A minibinder on the helical face of a CheY-like receiver domain

The surface covered by this binder consists of two helical stretches and a nearby loop, with nonpolar side chains set among charged ones. It belongs to a CheY-like response regulator receiver domain from Desulfatibacillum. All structures and effects on binding described here came from a structure prediction model and are presumably reasonable estimates, but none was measured.

Target sequence: MDMPEILIIDDEKEICTIFKMTLERAGYSVRAAQDGDEGIRLLKEKPVDLLIVDIIMPDKDGIETIVETRKNSPHVKIMAVSGGGRISSNEYLRMAKTLGANVTLEKPVTRDVLLSTVKELLG

Starting binder, 70 residues: SERADRIIDQSARGYKEALDRGGTPEEVERIYDRYLAKIYEQARSREEGEEWEAKLRPLMETAKRIARKQ

Predicted structure:
Amino acid sequence: MDMPEILIIDDEKEICTIFKMTLERAGYSVRAAQDGDEGIRLLKEKPVDLLIVDIIMPDKDGIETIVETRKNSPHVKIMAVSGGGRISSNEYLRMAKTLGANVTLEKPVTRDVLLSTVKELLG
Amino acid sequence: SERADRIIDQSARGYKEALDRGGTPEEVERIYDRYLAKIYEQARSREEGEEWEAKLRPLMETAKRIARKQ
Repeated sequence: MDMPEILIIDDEKEICTIFKMTLERAGYSVRAAQDGDEGIRLLKEKPVDLLIVDIIMPDKDGIETIVETRKNSPHVKIMAVSGGGRISSNEYLRMAKTLGANVTLEKPVTRDVLLSTVKELLG
Repeated sequence: SERADRIIDQSARGYKEALDRGGTPEEVERIYDRYLAKIYEQARSREEGEEWEAKLRPLMETAKRIARKQ
């Protein structure tokens, strides 16, 4: 039985490290990328069951990544996250949902919320 | 506000439909213009309309960028 495969795309290395450690302890196989181009490359290298993507990133936003993922890997579950208190955070999360995200969360995402949401998405 | 959220959702759905059929950046901008008009019809003041426009414009620019890469 293969472990569920999770990919994290977030330009904040600390977030990637914390999420990866938390999810690996819960029994998931996890890879992390710090930008959308790296993330898309990793998606092509190995099938992914869940994509966790920060939708507000400086150079390439997560919306573009979501659209590309839906085009190339339509069955991947997508959790979109955004930094709390940023201008347009609500608006970007709503767009992410419309364009294919299965769930949207506002940062900070606690360990318990991360784990419960992943469990709900991957069943 | 809930009124602004509805317009934002409707415009995003419009962008999605356009992108799904290979729409152009110009088509995205025409969709934006339609929903911009709706913002000013429903806003309680010019200032509120300008605030909602500022939220809508970055989303349109994102959709346009995606359309260009198609």

The binder's first helix lay against target residues N90 to L99, while its third ran from target E91, Y92 and M95 across to D61, I63, E64 and V67. Each candidate carried one substitution and was compared with the parent sequence, meaning the best design up to that point.

1. I to F at position 8, in the first helix, left predicted affinity about the same. Both side chains rested against target E91, so the ring found no new partner, and a hydrogen bond from binder D5 to target N90 disappeared. The parent sequence was kept.

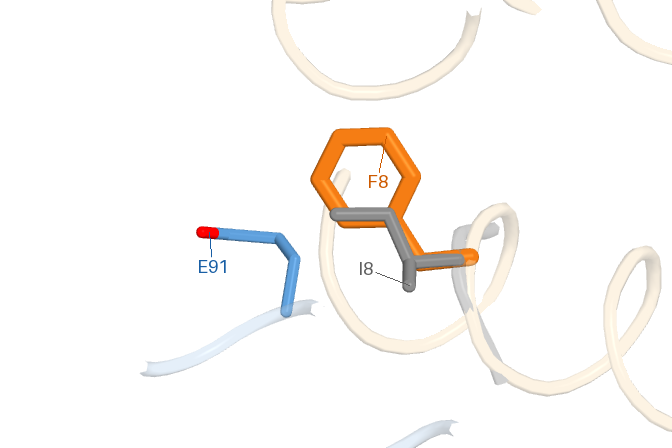
I to F at position 8 beside target E91, with the old side chain in gray, the new one in orange and target residues in blue. The close-ups each come from a single predicted structure, whose polar contacts are dashed; the text counts only contacts that most of the models share.

2. A to E at position 63, in the third helix, was strongly disfavored by the calculation. The alanine had only grazed target M95, and with glutamate the model could not place the binder reliably. A charged group was probably a poor neighbor for the nonpolar methionine. The alanine stayed.

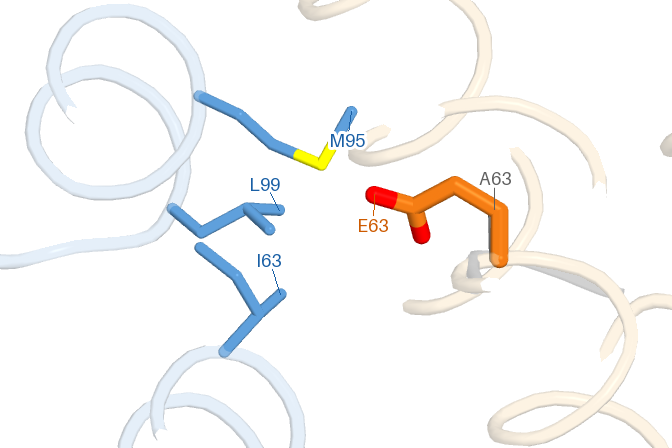
A to E at position 63, with target I63, M95 and L99.

3. With K to H at position 55, also in the third helix, predicted affinity decreased sharply. Lysine had lain along target E91 and formed a salt bridge with it, whereas the candidate had no dependable binding arrangement. Histidine, shorter and mostly uncharged at neutral pH, presumably could not replace that pairing, and it was dropped.

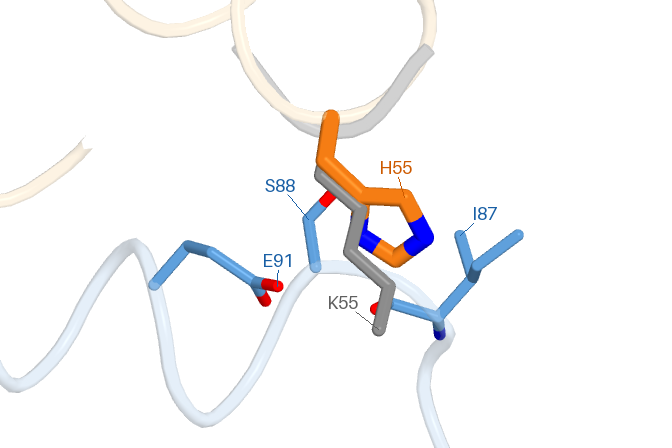
K to H at position 55, with target I87, S88 and E91.

4. A to Y at position 12, in the first helix, gave a candidate expected to be a much weaker binder. Alanine had sat against target M95 and T98. With tyrosine the modelled complex became uncertain, suggesting that a broad, rigid ring did not fit between the helices there. The parent sequence stood.

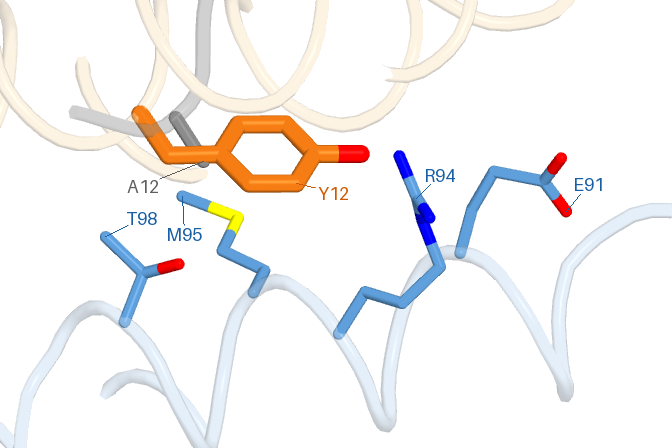
A to Y at position 12, with target E91, R94, M95 and T98.

5. After R to Q at position 13, the binder was predicted to bind more tightly. Both residues merely brushed target T98, while binder D5 lost its hydrogen bond to target N90 and binder A12 lost contact with T98. These contacts do not explain the gain, although removing a positive charge near target R94 may have helped. This candidate became the parent sequence.

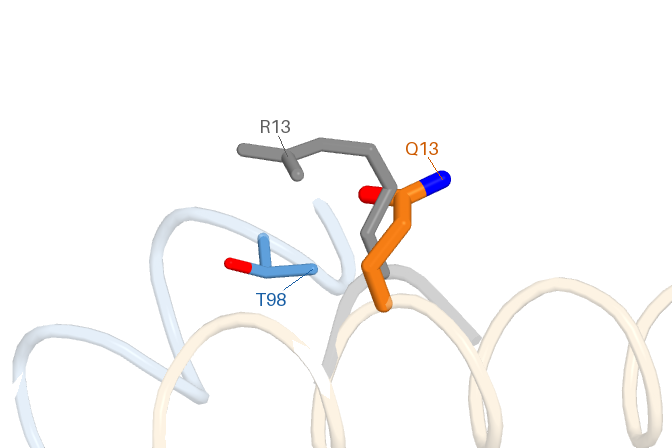
R to Q at position 13, with target T98.

6. L to Y at position 59, in the third helix, greatly decreased predicted affinity. Leucine had nestled against target E91, Y92 and M95, near the middle of the interface. The tyrosine candidate could not be docked with confidence, perhaps because its ring did not match the space that leucine filled. It was set aside.

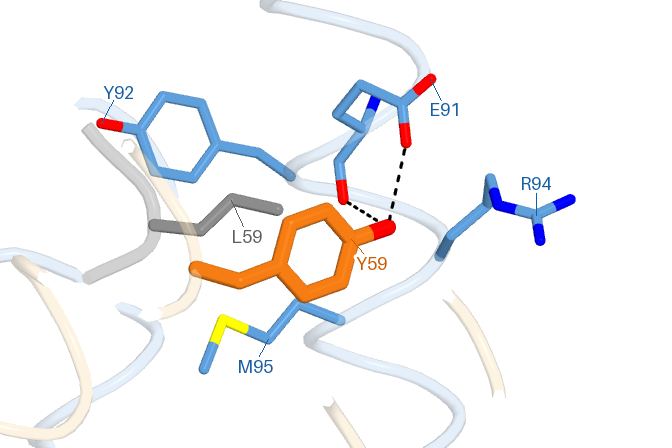
L to Y at position 59, with target E91, Y92, R94 and M95.

7. The calculation heavily disfavored T to Y at position 62. Threonine, one helical turn beyond binder L59, had hydrogen-bonded to target D61 and Y92 and leaned on target I63. No reliable complex emerged with tyrosine, which was probably too large for a site suited to a compact side chain. Threonine was retained.

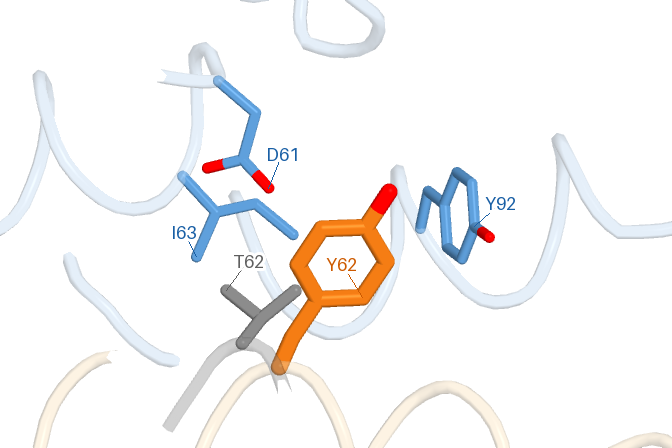
T to Y at position 62, with target D61, I63 and Y92.

8. With D to E at position 5, early in the first helix, the candidate was predicted to bind more weakly. Aspartate had formed a salt bridge with target R94, despite lying near the like-charged E91. Glutamate escaped that proximity and still touched R94, but the bridge was gone, and binder D9 also packed less closely with R94. The extra methylene apparently misplaced the charge, and the substitution was discarded.

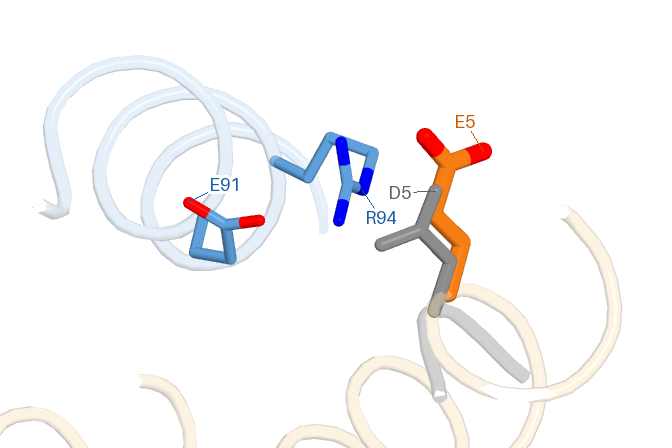
D to E at position 5, with target E91 and R94.

9. K to Q at position 69, at the end of the third helix, decreased predicted affinity. Lysine had made a salt bridge to target E64 while lying close to the positive target K60. Glutamine offered E64 a neutral hydrogen bond instead, and binder A12 regained contact with target T98. The ion pair seemed to be worth more than these together, and lysine stayed.

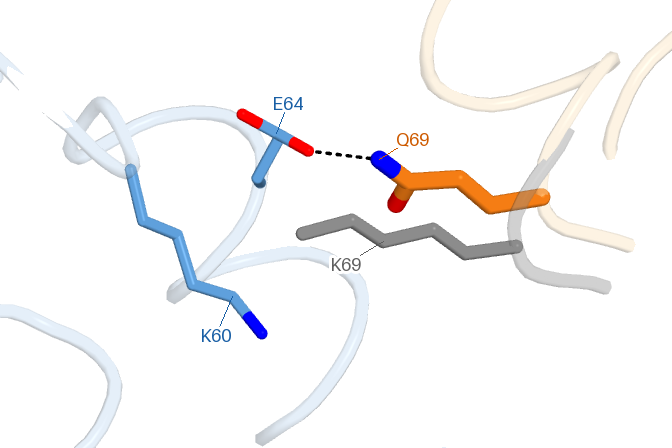
K to Q at position 69, with target K60 and E64.

10. L to F at position 59 yielded a binder expected to be far weaker. Leucine's contacts with target E91, Y92 and M95 gave way to an unreliable placement of the whole binder. Since phenylalanine lacks tyrosine's hydroxyl, the ring itself was the likely difficulty in both candidates. The parent sequence was unchanged.

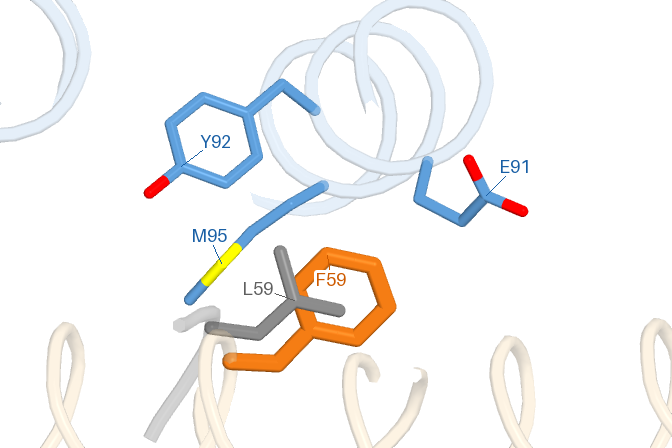
L to F at position 59, with target E91, Y92 and M95.

11. For L to A at position 59, predicted affinity fell steeply. The model again found no convincing complex. A methyl group probably left the space against target E91, Y92 and M95 unfilled, so this site appeared to tolerate too little bulk as poorly as too much. Leucine was kept.

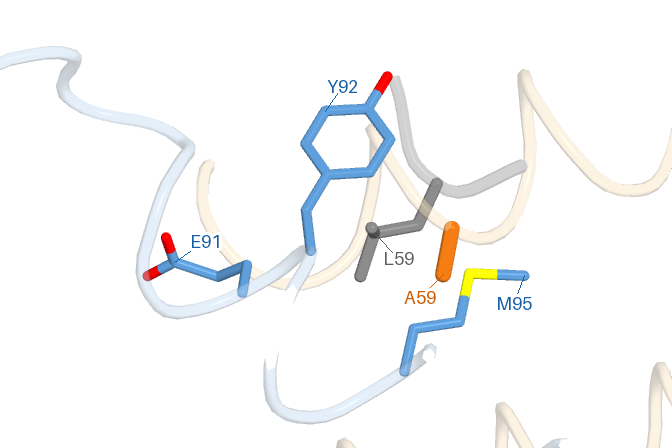
L to A at position 59, with target E91, Y92 and M95.

12. A to S at position 63 was strongly disfavored by the calculation. Serine skimmed target M95 just as alanine had, and new contacts even appeared, from binder Q13 to target T98 and from binder T62 to target Y92. The contacts leave the loss unexplained. Taken with the glutamate result, it suggested that polar groups were costly here, and alanine remained.

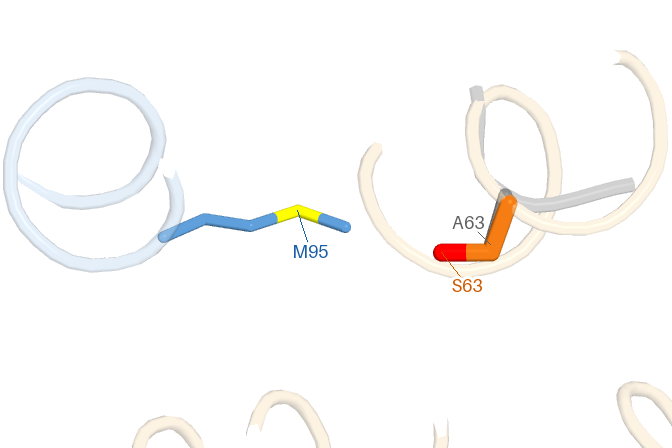
A to S at position 63, with target M95.

13. L to I at position 59 produced a candidate predicted to bind more weakly. Isoleucine reached the same target residues, E91, Y92 and M95, but M95 now touched binder T62 and lost contact with binder A12. Branching nearer the backbone may have altered the fit around the methionine, even at equal volume. The substitution was not carried forward.

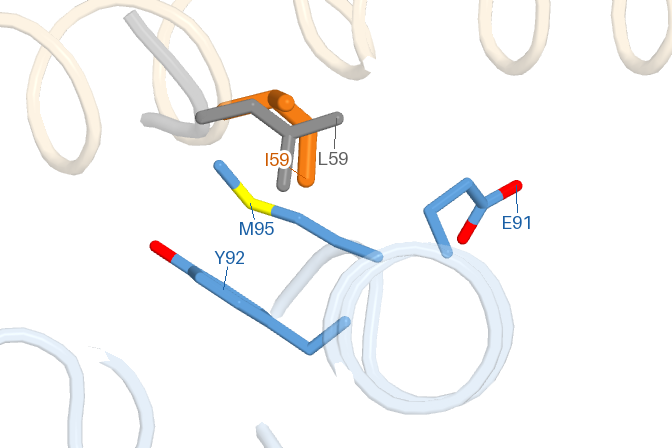
L to I at position 59, with target E91, Y92 and M95.

14. With K to M at position 69, the candidate was expected to be a weaker binder. Methionine hardly reached target E64, and the salt bridge vanished along with the like-charge approach to target K60. As with glutamine, a long but neutral side chain seemed unable to stand in for the positive charge. The parent sequence held.

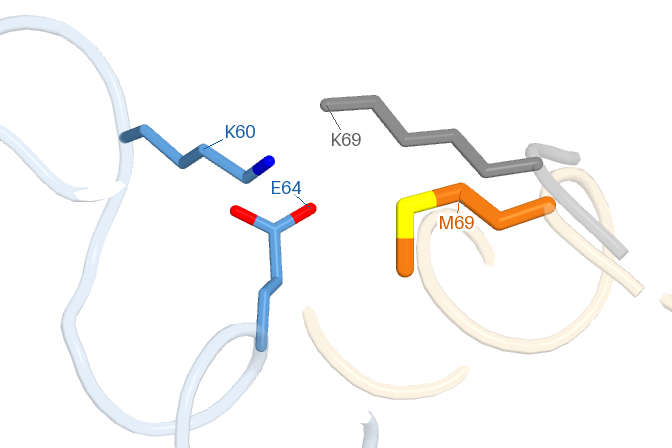
K to M at position 69, with target K60 and E64.

15. T to I at position 62 made little difference to predicted affinity. Isoleucine gave up the hydrogen bonds to target D61 and Y92 but packed against I63 and Y92. Among small shifts elsewhere, binder D5 recovered its hydrogen bond to target N90 and binder A12 its contact with T98. Packing by a similarly branched residue may have offset the lost polar bonds. With no clear gain, threonine stayed.

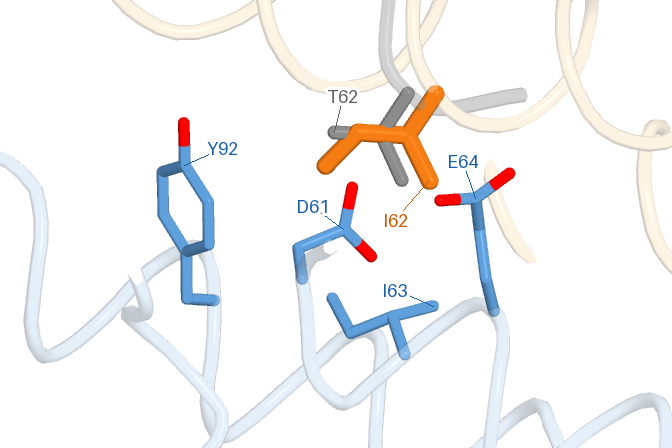
T to I at position 62, with target D61, I63, E64 and Y92.

16. D to E at position 9, in the first helix, caused a large decrease in predicted affinity. Aspartate had both touched target R94 and formed a salt bridge with it, whereas glutamate held no consistent contact with the target. Renewed contact between binder A12 and target T98 did not compensate. As at position 5, the carboxylate's reach appeared to matter, and aspartate was kept.

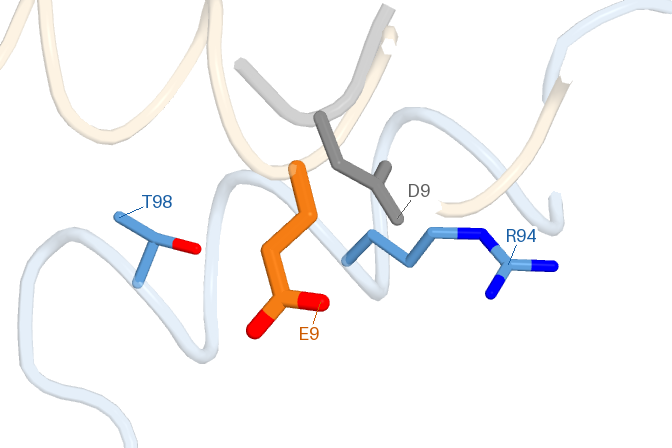
D to E at position 9, with target R94 and T98.

17. A to L at position 12 increased predicted affinity. In the parent sequence alanine touched only target M95, but leucine spanned R94, M95 and T98. Binder D5 gained a backbone hydrogen bond with R94 and binder T62 met M95, while I8 and D9 lost packing against target E91 and R94, respectively. Leucine probably filled space that alanine left empty and that tyrosine could not fit. This candidate became the parent sequence.

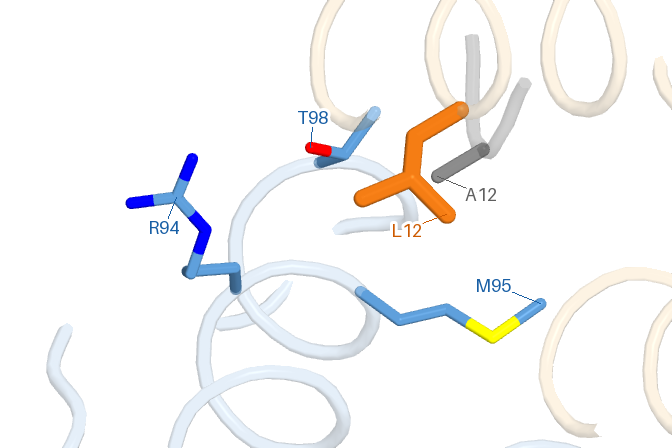
A to L at position 12, with target R94, M95 and T98.

18. L to F at position 59, now alongside L12, was predicted to bind far more weakly. This time the ring was modelled against target E91, Y92 and M95, but binder K55 no longer packed on E91. Touching the same residues evidently did not amount to fitting them equally well, and leucine was retained.

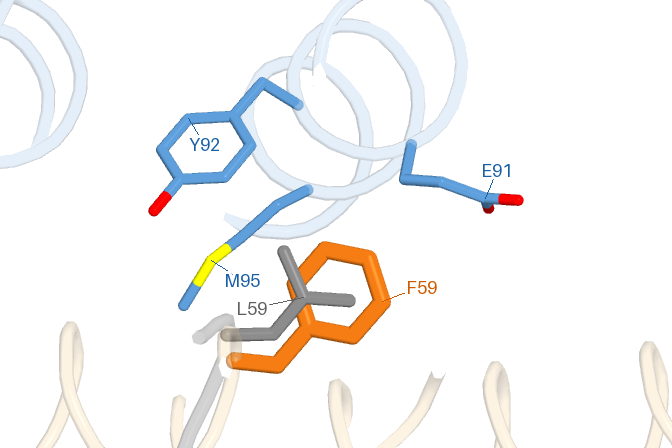
L to F at position 59 in the binder carrying L12, with target E91, Y92 and M95.

The best design overall was candidate 17, which combined R to Q at position 13 with A to L at position 12. Its interface was modelled with confidence, and it was predicted to bind much more tightly than the starting design.

Final binder: SERADRIIDQSLQGYKEALDRGGTPEEVERIYDRYLAKIYEQARSREEGEEWEAKLRPLMETAKRIARKQ

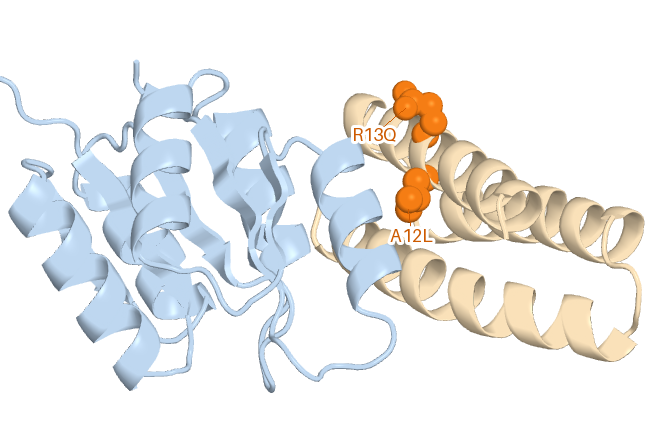
The whole final complex, with the target in pale blue, the binder in pale orange and the side chains that differ from the start as orange spheres.

For this target, the predictions favored a closely fitted nonpolar center around M95, supplied by leucines at binder positions 12 and 59. They also favored alanine at 63, a compact branched residue (threonine or isoleucine) at 62, and glutamine over arginine at 13. Around that center they favored specific ion pairs: aspartates at 5 and 9 for target R94, and lysines at 55 and 69 for target E91 and E64. Binder K16 on target T98 and L99, R65 on D61, and I66 on I63, E64 and V67 completed the modelled interface but were never varied. The calculation argued against aromatic rings at 12, 59 and 62, shrinking or reshaping L59, polar residues at 63, lengthening either aspartate, and giving up the charge at 55 or 69.